# Shaping a minibinder against an EthD family reductase

A tryptophan on a helix of an EthD family reductase from the Terrabacteria group marks this binding site, which extends onto neighbouring strands. The binder is a helical miniprotein of 64 residues. All structures and binding effects here are model predictions, and experiments might disagree.

Target sequence: MIRLQIFFAVDDDDRDAFEQMYHTVYVPALQRQQGYLGCSLLRRYPADVLDEFGGTPVPYTYQLELDFDTEENRRRWAASDDHEHAWTQASALATSVQSCGYDVVAAEPSVAPHAGPESRT

Starting binder: MKLTQEEAVEILRGVYRAYKQAPSEEEGLEAAAELLEEIREEYGDENAERIARYFEKAVPNANV

Predicted starting complex, target first:
């Protein structure tokens, strides 16, 4: 099992459009792929919350994580028309993009996330 | 005249496809550069620079 992490810097004015693109374009594109195992989109904490947390600011505001069963299926995804459509949409909305890939060497059972985010106040 | 986001991304897909279909990285970048010049002639400098910025972000991580 492999995991890709894609780091996007997205201007505040484009956050709603970026999250909508993830739900309406990126997720459906991934769900059609052979070997797709799951994905998630992480939104970085606001800077003031990160300061209270003690975290170091990073140069990106979103992290997309996606899992494939094999490297062959990841390559097939990267070469697909579905990837072309999703990737060009995401890249156009970001001010910068970086990525890393991992072999998943260990994983523990997790609790399924609740529907919708809660307000942080 | 400013392209809409949808129009700009549709044009970007054509540039990106030409890059990916080329037999080498160098030939892909040359094909993309030729298309970006055509886009500049048709849609003007501001739109072409916008699409070039999108292309530059898409290319380094094209396999994720």
């Amino acid at each position: 099992m492999i995991r890709l992490q894609i780091f996007f810097a997205v201007d505040d004015d484009d956050r709603d459009a970026f999250e909508q693109m993830y739900h309406t374009v990126y997720v459906p594109a991934l769900q059609r792929q052979q070997g797709y195992l799951g994905c998630s989109l992480l939104r970085r904490y606001p800077a003031d919350v990160l300061d209270e947390f003690g975290g170091t600011p990073v140069p990106y505001t979103y992290q997309l994580e996606l899992d494939f069963d094999t490297e062959e299926n990841r390559r097939r995804w990267a070469a697909s028309d579905d990837h072309e459509h999703a990737w060009t949409q995401a890249s156009a909305l970001a001010t910068s993009v970086q990525s890393c890939g991992y072999d998943v060497v260990a994983a523990e059972p997790s609790v399924a996330p609740h529907a919708g985010p809660e307000s942080r106040t | 005249m400013k392209l809409t986001q949808e129009e700009a991304v549709e044009i970007l897909r054509g540039v990106y496809r030409a890059y990916k279909q080329a037999p080498s990285e160098e030939e892909g970048l040359e094909a993309a550069a030729e298309l970006l010049e055509e886009i500049r002639e048709e849609y003007g400098d501001e739109n072409a620079e916008r699409i070039a910025r999108y292309f530059e972000k898409a290319v380094p991580n094209a396999n994720v």

The tryptophan is target W87. Replacements are always in the binder, and each variant is built from and compared with the incumbent, the best design so far.

## V9I, K57P, A58G, V64L

Q: V9 in helix 1 touches target T88 and Q89. In helix 3, K57 hydrogen-bonds to the backbone of target S91 and A94, and A58's backbone to target W87. Terminal V64 meets target I6, W87 and S99. What do V9I, K57P, A58G and V64L do?

A: Predicted affinity decreases, and the binder cannot be placed reliably. Proline and glycine side by side may destabilize helix 3.

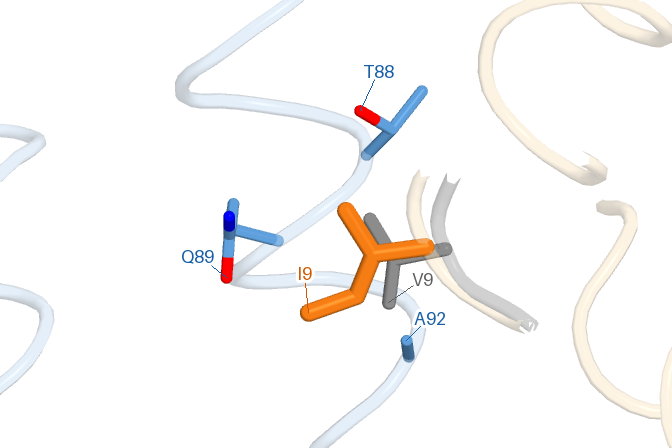
V9I near target T88, Q89 and A92, with the variant overlaid on the earlier pose (old side chain gray, new orange, target blue). The close-ups each come from a single predicted structure, whose polar contacts are dashed; some don't hold up in repeat predictions, and the text doesn't count them.

## Y16K, A58M, N63F

Q: Y16 in helix 1 rests against target E84, W87 and T88. The backbones of A58 and tail residue N63 bond to target W87 and R74, respectively. How do Y16K, A58M and N63F fare?

A: They come out far behind in the prediction, with no dependable pose. Lysine may be a poor substitute for a ring beside the tryptophan.

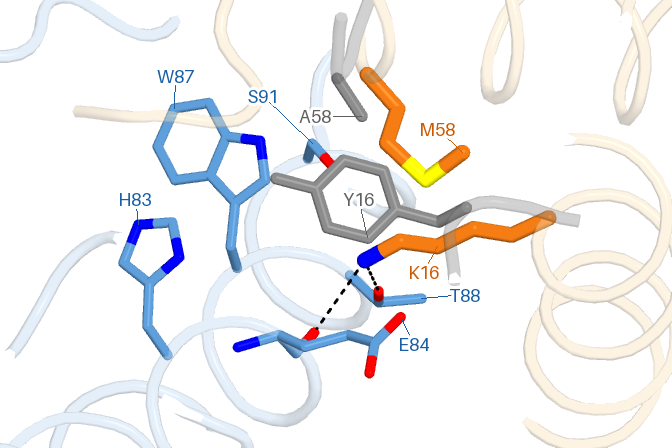
Y16K and A58M with target H83, E84, W87, T88 and S91.

## Y16F, A31V

Q: Y16F removes the hydroxyl from that same ring, while A31V alters a helix 2 position with no lasting target contact. What follows?

A: Predicted affinity increases greatly, and this becomes the incumbent. F16 keeps the same three neighbours and V31 gains none, so contacts do not explain it. Possibly the hydroxyl is costly to bury, but neither replacement is tested alone.

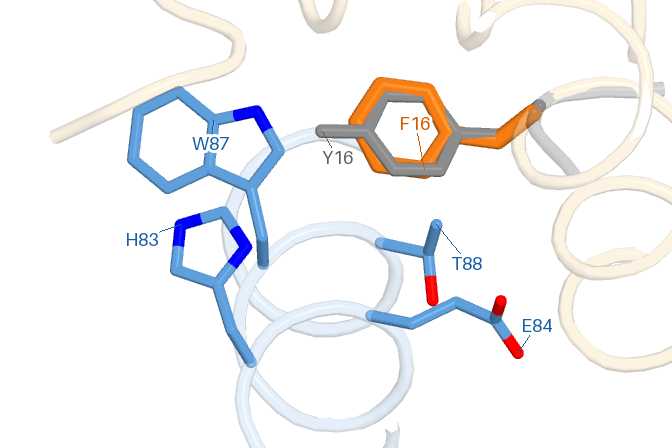
Y16F with target H83, E84, W87 and T88.

## E7Q, Y54I, N61H

Q: E7 in helix 1 is off the interface, and Y54 in helix 3 touches target A92. Tail residue N61 meets target W87 and Q98 and hydrogen-bonds to target V97 and S99. What about E7Q, Y54I and N61H?

A: Predicted affinity drops steeply. The binding mode is uncertain, leaving no contacts to interpret.

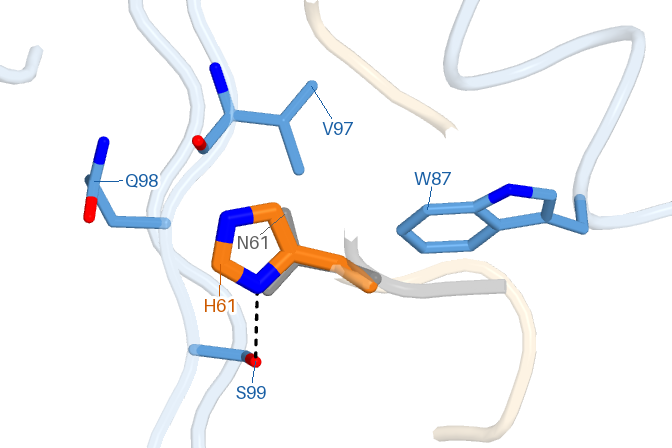
N61H with target W87, V97, Q98 and S99.

## Y54I, N61H

Q: What if Y54I and N61H alter those same contacts while E7 stays?

A: This variant also falls far behind in the prediction, again without a settled pose. The loss therefore does not require E7Q, though the other two remain unseparated.

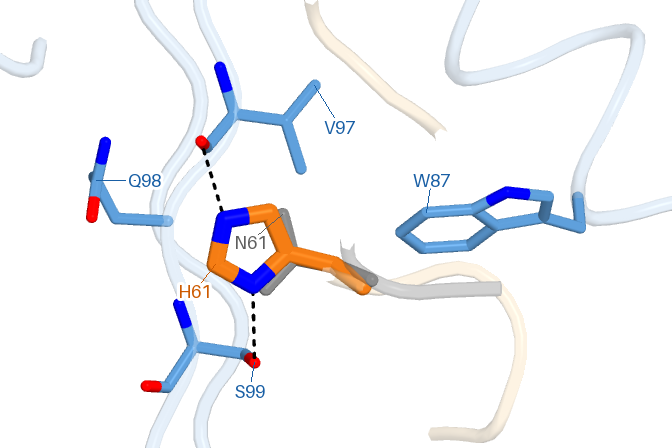
N61H beside target W87 and V97 through S99.

## F16Y, R17K, V64I

Q: F16 lies against target E84, W87 and T88, R17 in helix 1 forms a salt bridge with that glutamate, and V64's backbone bonds to target W77 and H83. What comes of F16Y, R17K and V64I?

A: Predicted affinity decreases sharply. Y16 keeps its neighbours, but K17 loses the salt bridge, and I64 reaches target L4 while giving up the bond to target W77. Either loss, or the restored hydroxyl, could contribute.

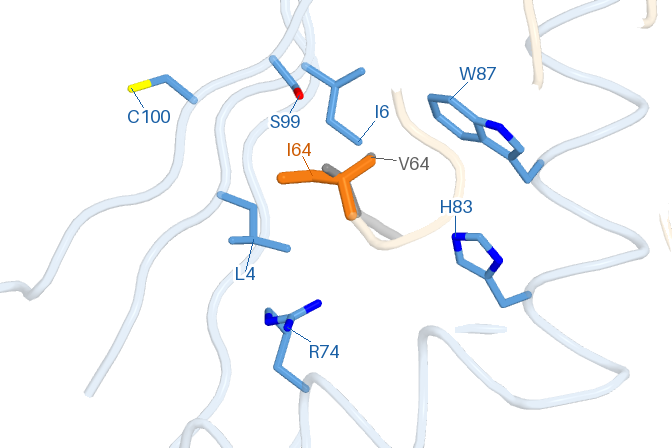
V64I with target L4, I6, R74, H83, W87, S99 and C100.

## V9L, F16W, Y54R

Q: V9 and F16 both touch target T88, and Y54 touches target A92. How does the design respond to V9L, F16W and Y54R?

A: It ends up well behind in the prediction and cannot be positioned with confidence. Tryptophan may crowd target W87, and arginine brings charge to a nonpolar contact.

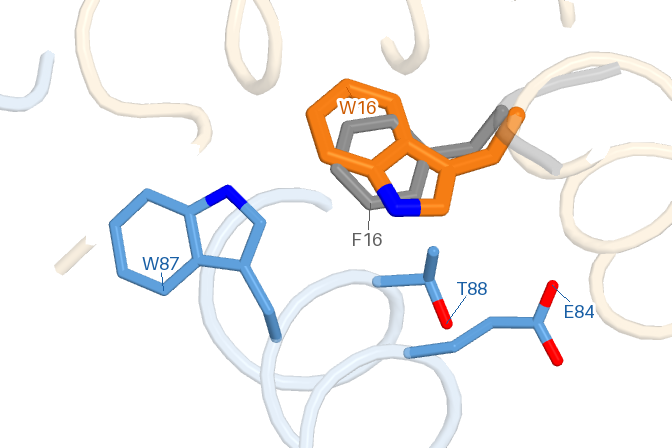
F16W with target E84, W87 and T88.

## E7Q, P60A, N61H

Q: Neither E7 nor P60, at the end of helix 3, holds a target contact, whereas N61 bonds to target V97 and S99. What do E7Q, P60A and N61H yield?

A: The variant comes out ahead in the prediction and is the new incumbent. H61 lies along target W87, V97, Q98 and S99, bonding to the V97 backbone and S99 side chain. Both earlier histidine variants had P60 and I54, so context appears to matter. Perhaps removing proline lets the ring settle.

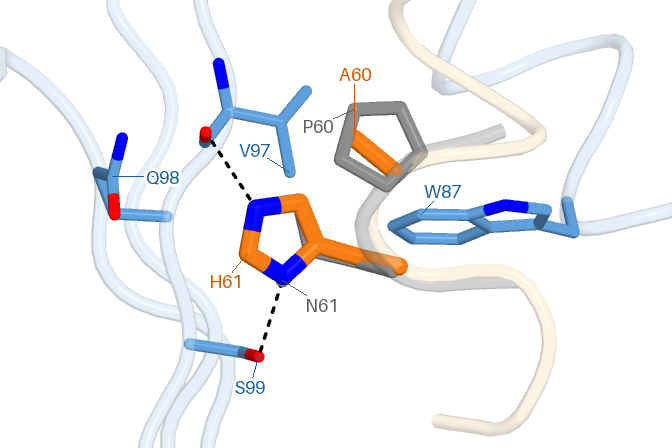
N61H and P60A with target W87, V97, Q98 and S99.

## Y54I, V59A

Q: Y54 touches target A92, while V59, also in helix 3, is outside the interface. Do Y54I and V59A matter?

A: Predicted affinity is essentially unchanged, so the incumbent stays. I54 adds target S91, and binder Q5 bonds to the target A92 backbone, but extra contacts need not bring a net gain.

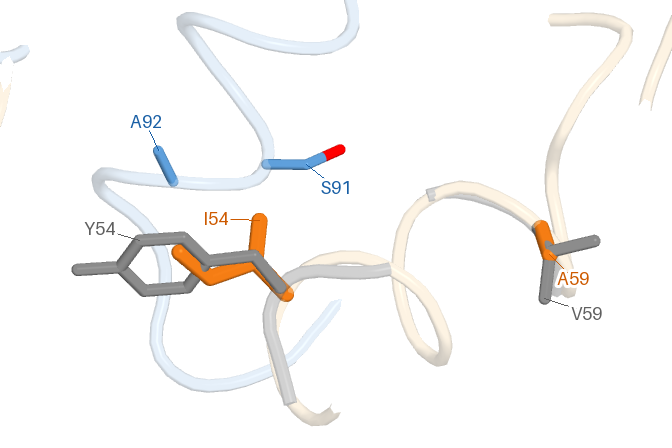
Y54I and V59A with target S91 and A92.

## K2R, G14P, Y54I, V59A

Q: Y54I, at the target A92 contact, and V59A now join K2R near the N-terminus and G14P in helix 1, two positions without regular target contacts. What happens?

A: Predicted affinity increases, and all four carry forward. I54 meets target S91 and A92, binder Q5 leans on that alanine, and H61 gains a backbone bond to target W87. Comparison with the previous variant points to K2R, G14P or both. They still make no contacts, so the effect is presumably indirect.

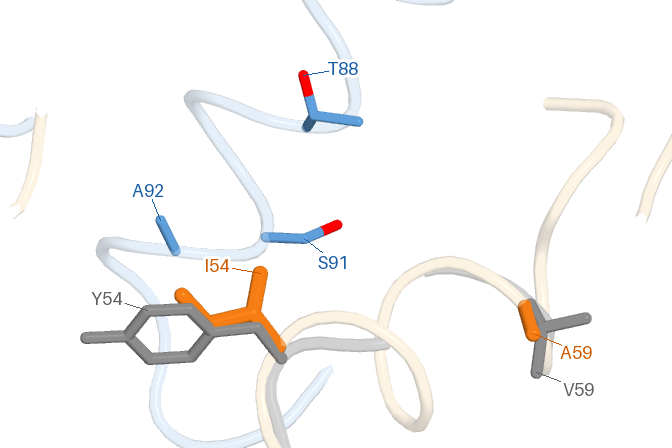
Y54I and V59A with target T88, S91 and A92.

## Q5M, R13Y, K57F, H61N

Q: In helix 1, Q5 touches target A92 and R13 forms a salt bridge with target E84. K57 bonds to target S91 and A94, and H61 to target W87, V97 and S99. What do Q5M, R13Y, K57F and H61N bring?

A: A large decrease in predicted affinity. M5 shifts to target L93, Y13 swaps the salt bridge for hydrogen bonds, F57 spreads along the target strand without lysine's bonds, and N61 loses the bond to target W87. Broader packing seemingly cannot repay those polar losses.

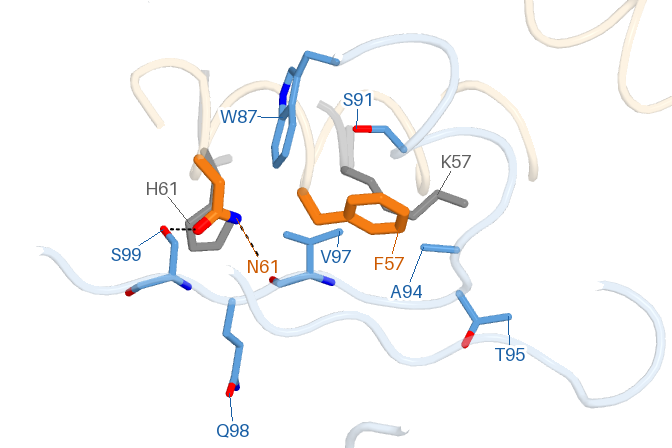
H61N and K57F with target W87, S91, A94, T95, V97, Q98 and S99.

## F16I, R17K

Q: F16 covers target E84, W87 and T88, and R17 pairs with the glutamate. Where do F16I and R17K leave the design?

A: Far behind in the prediction. I16 retains only target E84, and K17 moves its salt bridge to target D81. A short, branched side chain probably cannot span the ring's surface, although lysine may share the blame.

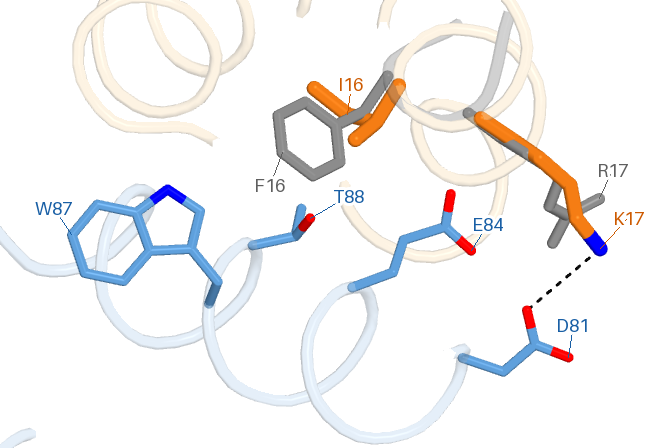
F16I and R17K with target D81, E84, W87 and T88.

## E10A, F16H, K20A

Q: Along helix 1, E10 has no target partner, F16 adjoins target W87, and K20 bonds to the target A78 backbone. What results from E10A, F16H and K20A?

A: Predicted affinity falls heavily, and no clear pose emerges. Histidine is more polar than phenylalanine, and alanine cannot supply lysine's bond. Both may matter.

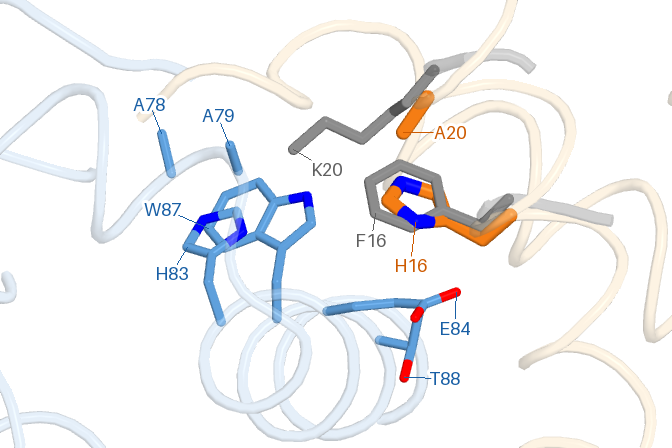
F16H and K20A with target A78, A79, H83, E84, W87 and T88.

## V31A, I54Y

Q: V31 is off the interface, and I54 touches target S91 and A92. What if V31A and I54Y restore the starting residues?

A: The prediction is about level, and the incumbent remains. Y54 touches only target A92. Both positions seem tolerant here, which hints that Y16F drove the earlier gain shared with A31V.

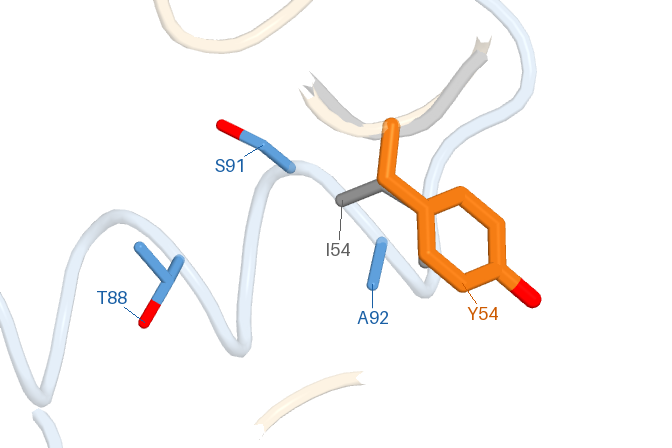
I54Y with target T88, S91 and A92.

## R13K, H61N, A62E

Q: R13 pairs with target E84, H61 bonds to target W87, V97 and S99, and tail residue A62 grazes target A78, H83 and W87. How do R13K, H61N and A62E perform?

A: Predicted affinity decreases markedly. K13 bonds to target H85 but lacks the salt bridge, N61 drops the bond to target W87, and E62 remains marginal. Both losses also occur in the R13Y variant, suggesting that at least one matters.

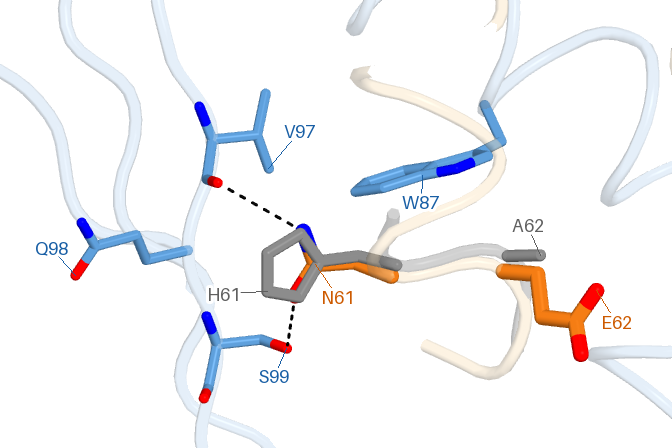
H61N and A62E with target W87, V97, Q98 and S99.

## A58L, A62L

Q: A58 bonds to target W87 through its backbone, and A62 just brushes that residue. What is the effect of A58L and A62L?

A: The pair trails far behind in the prediction, with the binder's position unresolved. Two leucines may be too bulky this close to the tryptophan.

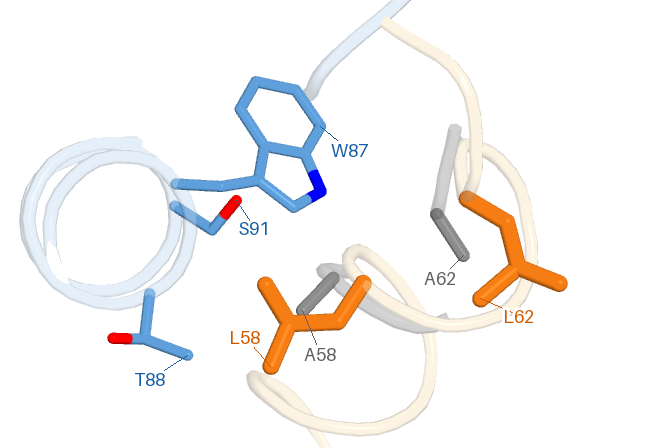
A58L and A62L with target W87, T88 and S91.

## Q5S, E10K, I54M, A58F

Q: Q5 and I54 touch target A92, E10 has no partner, and A58 bonds to target W87. What follows Q5S, E10K, I54M and A58F?

A: Predicted affinity decreases greatly. S5 loses contact, K10 makes none, and M54 keeps its neighbours. F58 reaches target F8, A90, S91, A94 and V97, but binder F16 leaves target E84 and binder K57 leaves target S91. The added ring may displace existing contacts.

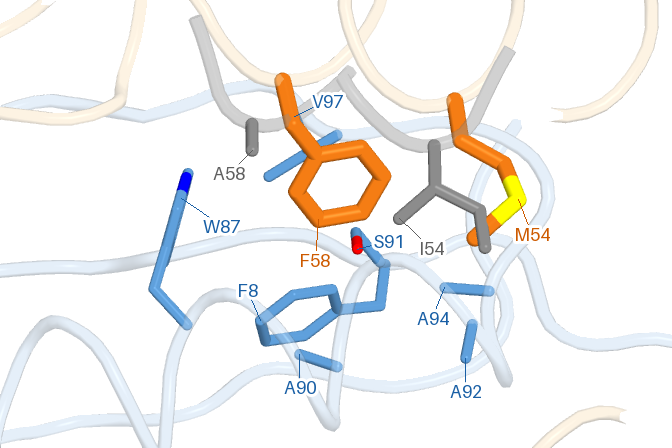
A58F and I54M with target F8, W87, A90, S91, A92, A94 and V97.

## I54L, A58S

Q: I54 meets target S91 and A92, and A58 sits by target W87. What do the modest replacements I54L and A58S do?

A: They come out behind in the prediction. L54 keeps only target A92. S58 adds a hydrogen bond to target S91, while K57's bond moves from that serine to target A92. The new bond may merely compete with an old one.

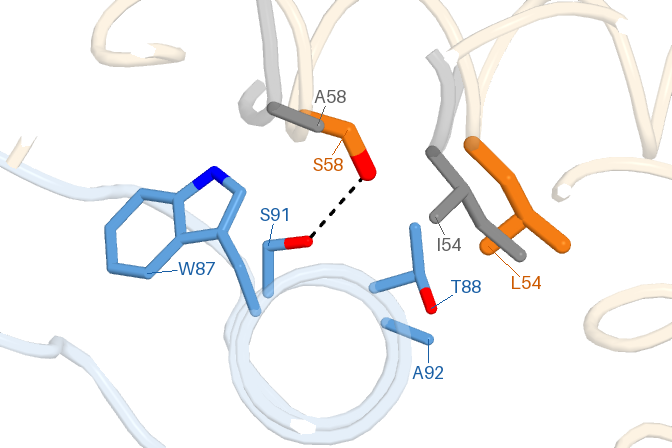
A58S and I54L with target W87, T88, S91 and A92.

## What this target wants from a binder

The best design carries K2R, E7Q, G14P, Y16F, A31V, Y54I, V59A, P60A and N61H. It comes out far ahead of the start in the prediction, with a confidently modelled interface.

Final binder: MRLTQEQAVEILRPVFRAYKQAPSEEEGLEVAAELLEEIREEYGDENAERIARIFEKAAAHANV

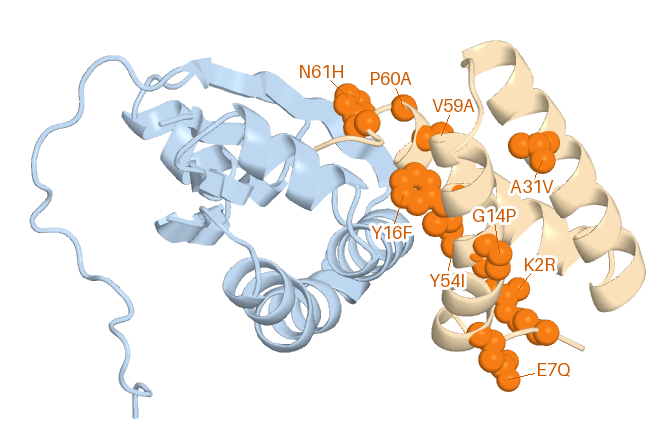
The final complex, target pale blue and binder pale orange, with side chains that differ from the start as orange spheres.

The predictions favor surrounding target W87 with helix 1, helix 3 and the tail. Since replacements always come in groups, preferences at single positions are inferences.

On helix 1, they favor phenylalanine at 16, with arginines at 13 and 17 pairing with target E84. Nonpolar V9 and L12 cover target T88, and K20 reaches the target A78 backbone.

On helix 3, they favor lysine at 57 for its bonds to the target backbone, and a small alanine at 58. Position 54 accepts isoleucine or tyrosine in the final context. In the tail, histidine at 61 is favored alongside A60, with a small residue at 62 and valine at 64 against target I6, W87 and S99.

The predictions argue against polar, branched or larger substitutes for F16, giving up the arginine salt bridges, and enlarging position 58, even when doing so adds contacts.